# Nanobody loops against an antibiotic biosynthesis monooxygenase

The target is an antibiotic biosynthesis monooxygenase from Actinomycetota, and the binder is a nanobody.

Target sequence, numbered sequentially: MPTLRIEHPITDYQTWRGAFDSFAPAREKAGVQQHRILLPVDDQQYVTVDLDFATIEAAQRFRAFLETTVWSDPDRAPALAGTPRTRILTPPDSDR

Starting nanobody, also numbered sequentially: EVQLVESGGGLVQAGGSLRLSCVASGIELSLYKIAWYRQPPGNERDWVATIHGKRIEYADSVKGRFTVSRDNAKNTLYLQMNSLEPEDTATYYCWDDFFEIWGQGTLVTVSS

The predicted pose of the binder on its target:
Amino acid sequence: MPTLRIEHPITDYQTWRGAFDSFAPAREKAGVQQHRILLPVDDQQYVTVDLDFATIEAAQRFRAFLETTVWSDPDRAPALAGTPRTRILTPPDSDR
Amino acid sequence: EVQLVESGGGLVQAGGSLRLSCVASGIELSLYKIAWYRQPPGNERDWVATIHGKRIEYADSVKGRFTVSRDNAKNTLYLQMNSLEPEDTATYYCWDDFFEIWGQGTLVTVSS
Repeated sequence: MPTLRIEHPITDYQTWRGAFDSFAPAREKAGVQQHRILLPVDDQQYVTVDLDFATIEAAQRFRAFLETTVWSDPDRAPALAGTPRTRILTPPDSDR
Repeated sequence: EVQLVESGGGLVQAGGSLRLSCVASGIELSLYKIAWYRQPPGNERDWVATIHGKRIEYADSVKGRFTVSRDNAKNTLYLQMNSLEPEDTATYYCWDDFFEIWGQGTLVTVSS
């Protein structure tokens, strides 16, 4: 199961979480099966998010949506405080 | 369920004005790229205008006559149509690019 891993600095979690929640319909349409939100124990102004997809192509399309539509607009990403870093991850072949 | 519902269509004489509405439910309209299209009788749907964030673009055939606006509190997109011509007769639709959904359409008839 492919995972889009996203991490970036934030201004504060509550502002970030509000924006995250407002895109729940978009995550549903994009085929996000589940999400995980974690903060570093040593930096509460930084967020990590994993989004699980059925296919790599779905993960790629949603990443493009975030890059072109969400992260480029302060009204849609009001808590963004630095450049997002992303990876699309799969289990190793030996563990499948 | 994500839905778009158009209203405000009707019969108007050439030179007249109408304002169409597109009400969204299930999404915050301001977060997405939304467009107006129109389908003249017996023809294909033609692009009219798009709103994406603060940027609004118009087809050449409607520039200066049509204006798009958005009321976020009502989750509603408007199309103000001025100086209407018989060639503007069509069913008008709104379209959400991300969800790939159409409204039901509202008929505008412009008589000479």

Nothing here was measured: the structures are computed, and each effect on binding is a prediction drawn from how a structure prediction model judged the interface.

## CDR2 at position 52

Problem: If it isn't too much trouble, could you let me know whether H52Q, in CDR2 of the starting nanobody, is likely to hurt the interaction with the target?

Solution: No, H52Q is predicted to leave the interaction about the same, so the running best is still the starting design. His52 only grazes the target's Thr69 and Arg76, and Gln52 does likewise. Swapping one polar side chain for another probably changes little where contact is this light.

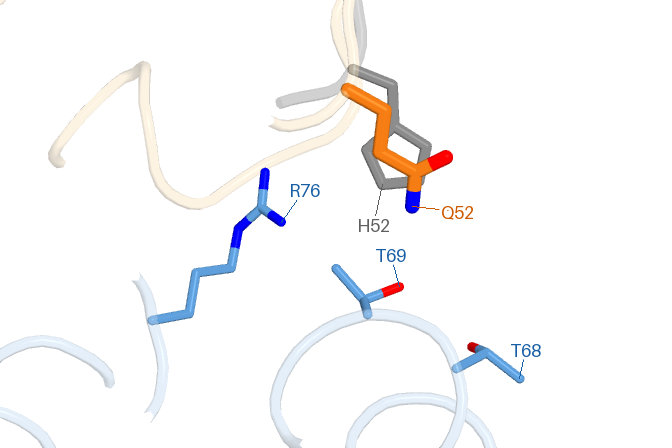
Close-up of H52Q, with the old side chain in gray, the new one in orange and the target's Thr68, Thr69 and Arg76 in blue. Throughout, dashed lines are the polar contacts of just the one model drawn; the text follows the consensus of the predictions, so the two can differ.

## CDR3 at positions 98 and 99

Problem: Does the paired substitution F98G and F99Y, in CDR3, improve complementarity at the interface with the target?

Solution: No, F98G with F99Y is predicted to bind far worse, and the running best is unchanged. Phe98 lies against the target's Ala26, Lys29, Phe62 and Phe65, while Phe99 covers Pro25 and Lys29. The model finds no reliable placement for the variant. Glycine has no side chain to fill the space Phe98 occupied, which may be much of the trouble, but the step cannot separate the two changes.

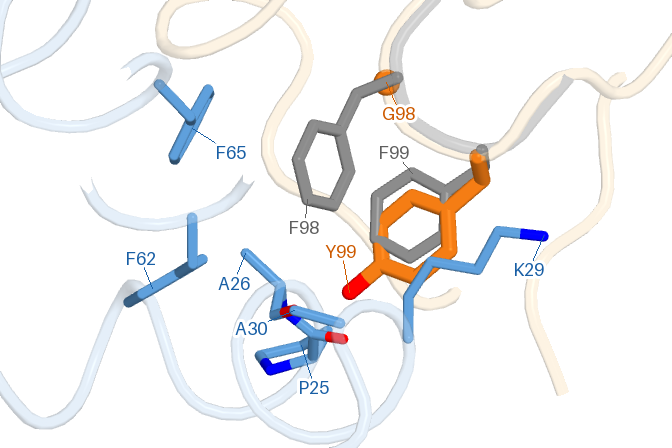
Close-up of F98G and F99Y, laid onto the earlier design's pose, with the target's Pro25, Ala26, Lys29, Ala30, Phe62 and Phe65.

Problem: Is F98W tolerated without loss of affinity?

Solution: Yes, and predicted affinity even improves, so F98W joins the running best. Trp98 keeps all of Phe98's contacts and adds the target's Ala30 and Arg61, while its side chain hydrogen-bonds to the backbone of Ala26. Nearby, the binder's Glu100 now forms a salt bridge with the target's Lys29. The likely reason is that tryptophan offers a larger aromatic surface plus a polar group that phenylalanine lacks.

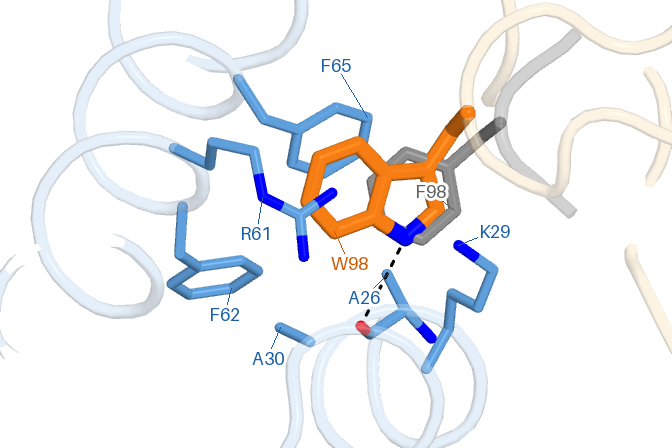
Close-up of F98W, with the target's Ala26, Lys29, Ala30, Arg61, Phe62 and Phe65.

## CDR1 from position 30 to 34

Problem: What does the pair S30W and L31T, in CDR1, do to the binder's affinity for the target?

Solution: S30W with L31T is predicted to lower it severely, and the running best stands. Ser30 and Leu31 each make a backbone hydrogen bond to the target's Arg76, and Leu31's side chain sits against Ser22 and Phe23. No trustworthy pose emerges for the variant. Threonine is smaller and more polar than leucine, so it probably suits that greasy contact less well, though the bulky Trp30 could be equally to blame.

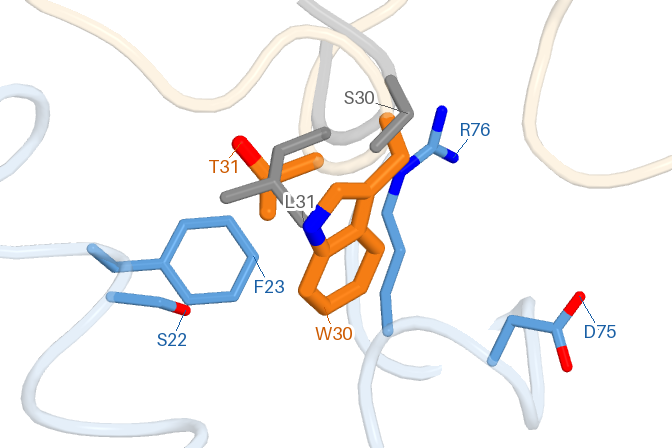
Close-up of S30W and L31T, with the target's Ser22, Phe23, Asp75 and Arg76.

Problem: If you have a moment, could you say whether Y32R is likely to hurt the interaction with the target?

Solution: Yes, Y32R is expected to hurt it badly, and the running best does not change. Tyr32 nestles against the target's Phe23, Ala26 and Phe65, and its backbone hydrogen-bonds to Arg76. With Arg32 the model cannot place the binder with confidence. A charged side chain is probably a poor replacement for an aromatic ring among these largely nonpolar neighbors.

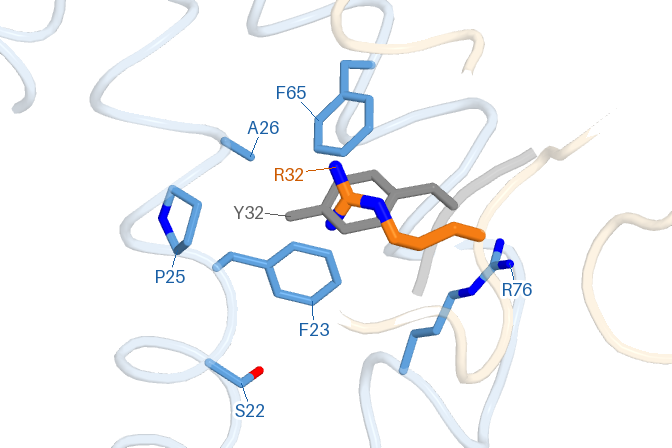
Close-up of Y32R, laid onto the earlier design's pose, with the target's Ser22, Phe23, Pro25, Ala26, Phe65 and Arg76.

Problem: Does S30A improve complementarity at the interface with the target?

Solution: No, S30A is predicted to leave binding about level, and the running best is kept. Ser30 reaches the target's Arg76 through a backbone hydrogen bond, and Ala30 retains it. The serine hydroxyl therefore seems dispensable.

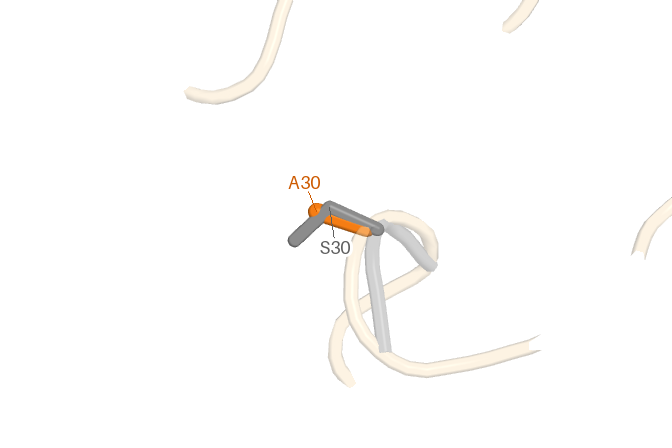
Close-up of S30A, where no target residue is near enough to be drawn.

Problem: Is Y32E tolerated without loss of affinity?

Solution: No, Y32E is predicted to cost a great deal of affinity, so the running best remains. The contacts at stake are Tyr32's packing against the target's Phe23, Ala26 and Phe65 and its backbone hydrogen bond to Arg76. Glu32 yields no dependable pose. Arginine failed here too, which suggests that losing the aromatic ring matters more than the sign of the charge replacing it.

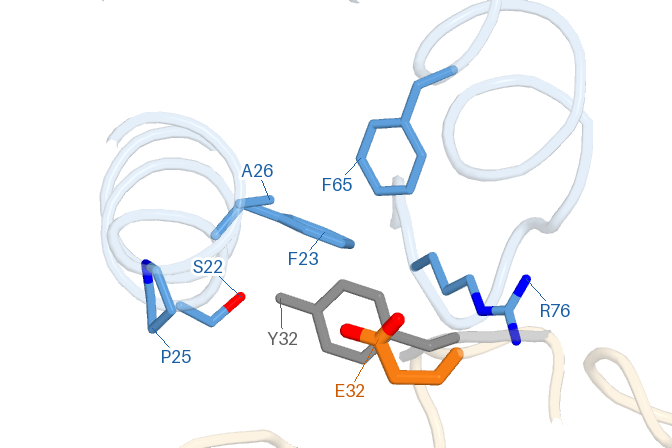
Close-up of Y32E, laid onto the earlier design's pose, with the target's Ser22, Phe23, Pro25, Ala26, Phe65 and Arg76.

Problem: What does L31M do to the binder's affinity for the target?

Solution: L31M is predicted to lower it sharply, and the running best holds. Met31 keeps the backbone hydrogen bond to the target's Arg76 and still meets Phe23, but it leaves Ser22 and leans on Arg76 instead. Elsewhere the binder's Lys54 gains contact with Asp75, while Trp98 loses Arg61 and Glu100 loses its salt bridge with Lys29. Methionine is also nonpolar, so the contacts only partly explain so large a drop.

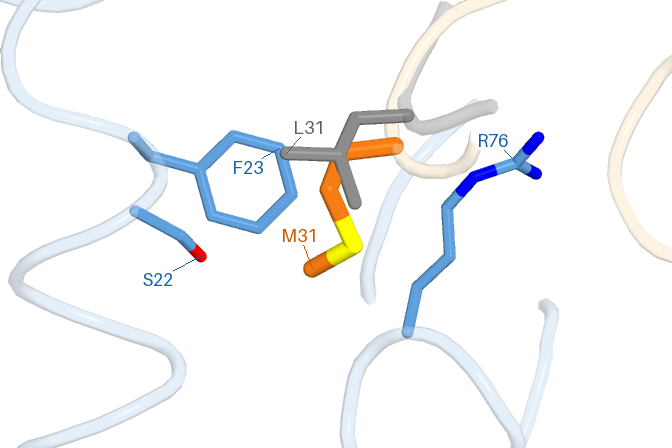
Close-up of L31M, with the target's Ser22, Phe23 and Arg76.

Problem: Could you kindly tell me whether S30H together with I34M is likely to hurt the interaction with the target?

Solution: No, S30H with I34M should actually help, by prediction, and both substitutions enter the running best. The listed contacts do not show why. His30 keeps the backbone hydrogen bond to the target's Arg76 that Ser30 made, and neither Ile34 nor Met34 has a steady contact with the target. Which of the two changes matters is also unresolved.

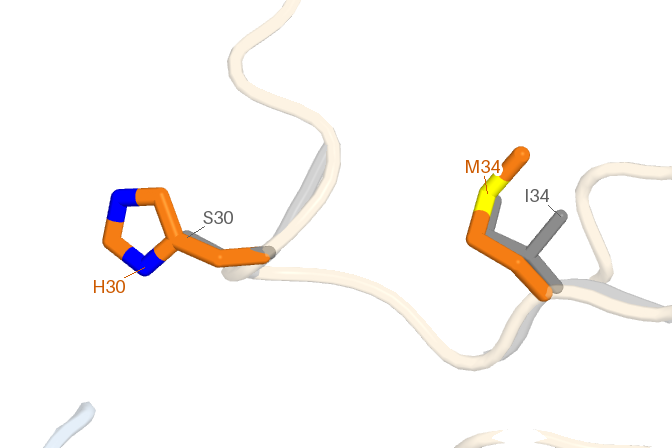
Close-up of S30H and I34M, where no target residue is near enough to be drawn.

## CDR1, CDR2 and CDR3 side by side

Problem: Does combining L31P with H52Y improve complementarity at the interface with the target?

Solution: No, L31P with H52Y is predicted to bind far worse, and the running best is untouched. Leu31 holds the target's Ser22 and Phe23 and hydrogen-bonds to Arg76 through its backbone. His52, now more engaged than in the starting design, hydrogen-bonds to Arg76 and the backbone of Thr68 and rests against Thr69. The variant has no reliable pose. Proline lacks a backbone N–H and may disturb the loop, but this step cannot apportion the blame.

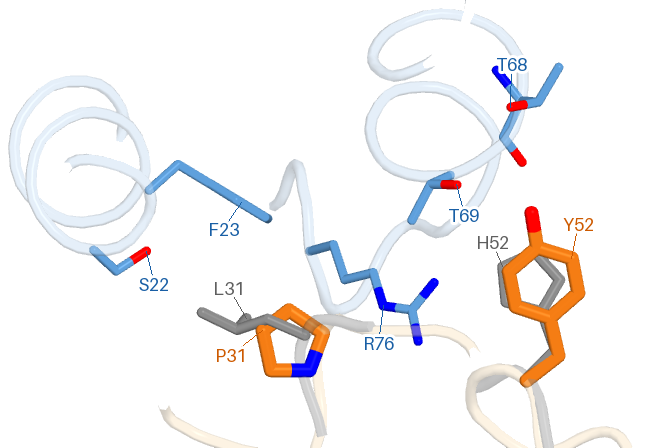
Close-up of L31P and H52Y, laid onto the earlier design's pose, with the target's Ser22, Phe23, Thr68, Thr69 and Arg76.

Problem: Is G53V with F99P tolerated without loss of affinity?

Solution: No, G53V with F99P is predicted to lose much of the affinity, and the running best carries on. Gly53 has only slight contact with the target's Asp73 and Arg76, whereas Phe99 lies over Pro25 and Lys29. The model cannot settle the variant's position. Losing the aromatic ring at 99 is a plausible cause, but the added bulk at 53 may contribute.

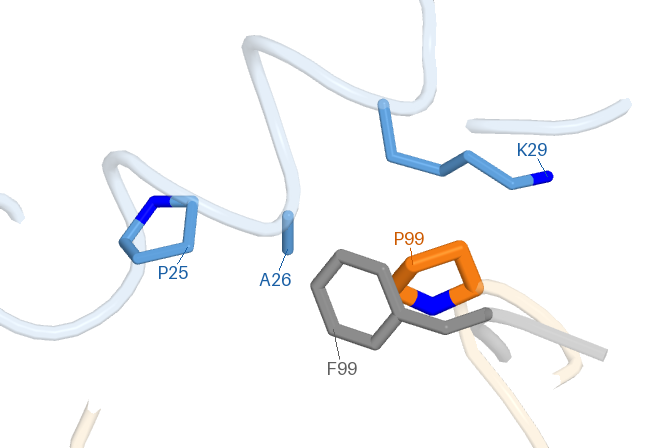
Close-up of F99P, from the step that pairs it with G53V, laid onto the earlier design's pose, with the target's Pro25, Ala26 and Lys29.

Problem: What does H52D do to the binder's affinity for the target?

Solution: H52D is predicted to raise it, and Asp52 becomes part of the running best. His52's hydrogen bonds to the target's Arg76 and the backbone of Thr68, and its contact with Thr69, give way to a salt bridge between Asp52 and Arg76. Fewer contacts remain, but pairing opposite charges probably suits this arginine better.

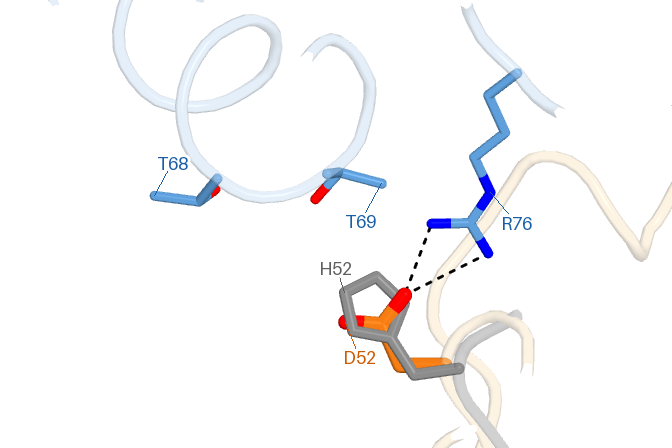
Close-up of H52D, with the target's Thr68, Thr69 and Arg76.

Problem: Would D52A be likely to hurt the interaction with the target?

Solution: Yes, D52A likely hurts it a great deal, by prediction, so the running best keeps Asp52. Ala52 merely brushes the target's Arg76, and the salt bridge is gone. Tyr32's backbone hydrogen bond to Arg76 and Glu100's salt bridge with Lys29 vanish as well. Alanine has no charge to offer the arginine, which probably starts the damage.

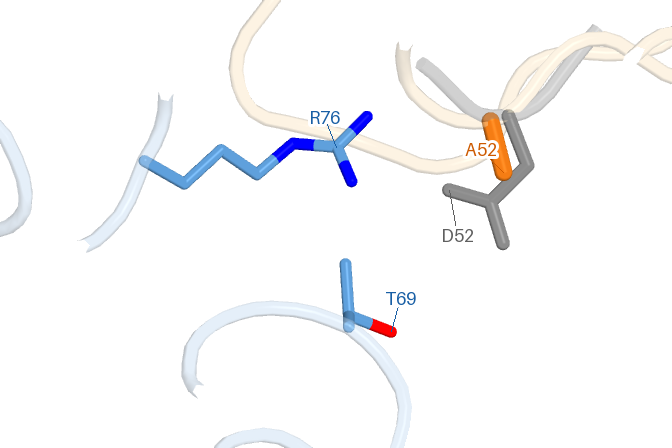
Close-up of D52A, with the target's Thr69 and Arg76.

Problem: Does H30R with W98F improve complementarity at the interface with the target?

Solution: No, H30R with W98F is predicted to leave binding about the same, and the running best is retained. Arg30 keeps the backbone hydrogen bond to the target's Arg76 and adds a side-chain one to the backbone of Asp75. Phe98 gives up the hydrogen bond to Ala26 and the contacts with Ala30 and Arg61, and Glu100 loses its salt bridge with Lys29. The gain may offset the losses, though the pair does not prove it.

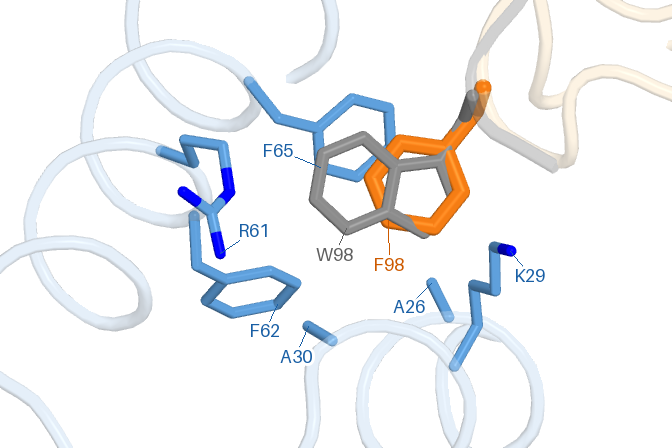
Close-up of W98F, from the step that pairs it with H30R, with the target's Ala26, Lys29, Ala30, Arg61, Phe62 and Phe65.

Problem: Is L31P, on its own, tolerated without loss of affinity?

Solution: No, L31P alone is predicted to lose affinity heavily, and the running best stays put. Leu31's hold on the target's Ser22 and Phe23 and its backbone bond to Arg76 have no confident counterpart in the variant. Proline at 31 is thus enough to spoil the prediction without any change at 52, perhaps because its ring restricts the loop.

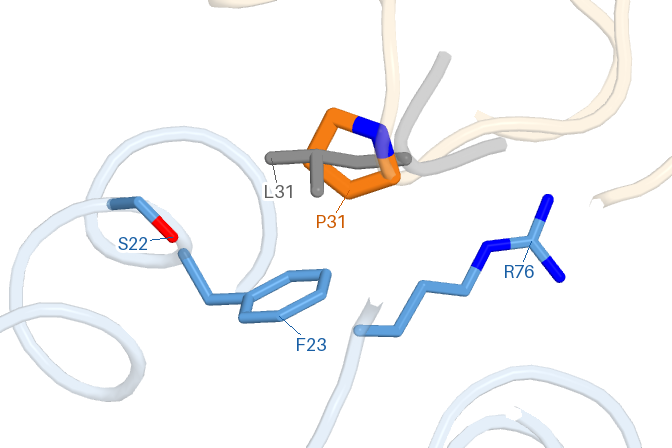
Close-up of L31P, with the target's Ser22, Phe23 and Arg76.

Problem: What does D52E do to the binder's affinity for the target?

Solution: D52E is predicted to lower it greatly, leaving the running best as it was. Glu52 hydrogen-bonds to the target's Thr69 instead of forming the salt bridge with Arg76, and Tyr32's backbone bond to Arg76 is lost. The charge is the same, so the longer side chain is the likely difficulty.

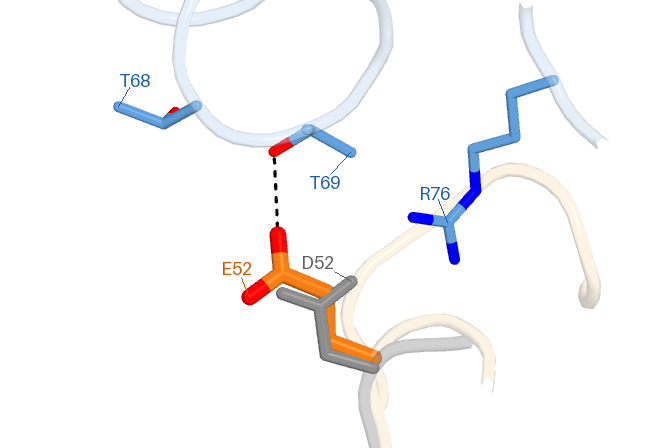
Close-up of D52E, with the target's Thr68, Thr69 and Arg76.

Problem: Is F99D likely to hurt the interaction with the target?

Solution: Yes, F99D is predicted to hurt it badly, and the running best is not replaced. Phe99's cover over the target's Pro25 and Lys29 disappears. Asp99 makes a backbone hydrogen bond to Lys29, but Glu100's salt bridge with that lysine is lost. A small, charged side chain probably cannot replace the aromatic surface.

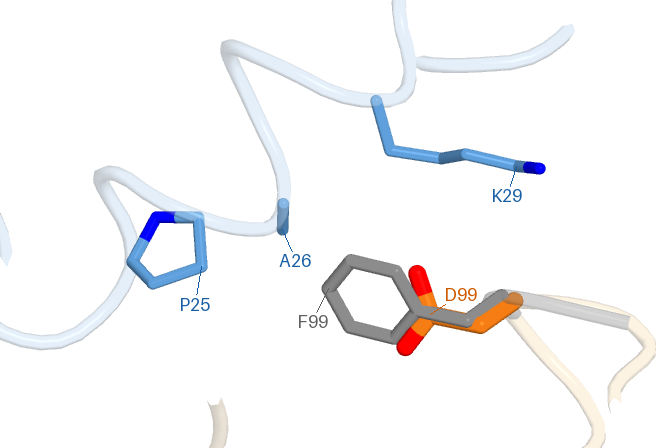
Close-up of F99D, with the target's Pro25, Ala26 and Lys29.

## The final design

The best design overall carries S30H, I34M, H52D and F98W, and is predicted to bind far better than the starting nanobody.

Final nanobody: EVQLVESGGGLVQAGGSLRLSCVASGIELHLYKMAWYRQPPGNERDWVATIDGKRIEYADSVKGRFTVSRDNAKNTLYLQMNSLEPEDTATYYCWDDWFEIWGQGTLVTVSS

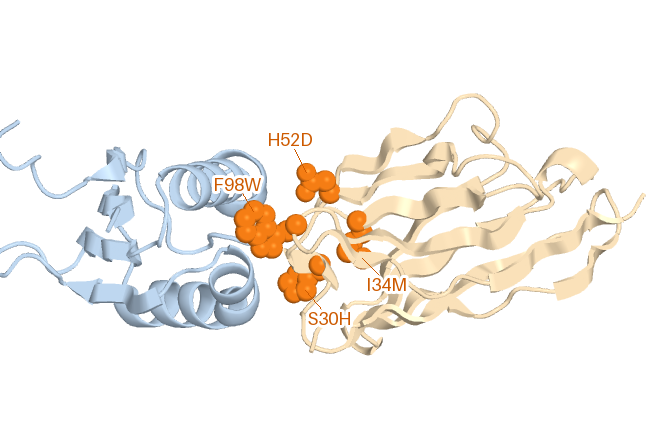
The whole final complex, with the target in pale blue, the binder in pale orange and the side chains that differ from the start as orange spheres.

## What this target wants from a binder

The predictions favor a nonpolar, aromatic core flanked by well-placed charge. At 98, a large aromatic suits the target's Ala26, Lys29, Phe62 and Phe65; tryptophan beats phenylalanine when tested alone. Phenylalanine is the choice at 99, over Pro25 and Lys29: aspartate fails there alone, while tyrosine and proline failed only in company. Leucine at 31 and tyrosine at 32 also look hard to replace, so avoid methionine or proline at 31 and charge at 32.

At 52, aspartate is favored for its salt bridge with the target's Arg76. Alanine lacks the charge and glutamate misses the pairing, so both reach and charge seem to count. Position 30 is more forgiving, since its recurring contact comes from the backbone, but tryptophan there is suspect, having failed alongside L31T. The benefit of S30H with I34M remains unassigned, and G53V and H52Y were never judged alone. Glu100's salt bridge with Lys29 looks helpful but not essential, because H30R with W98F held level without it.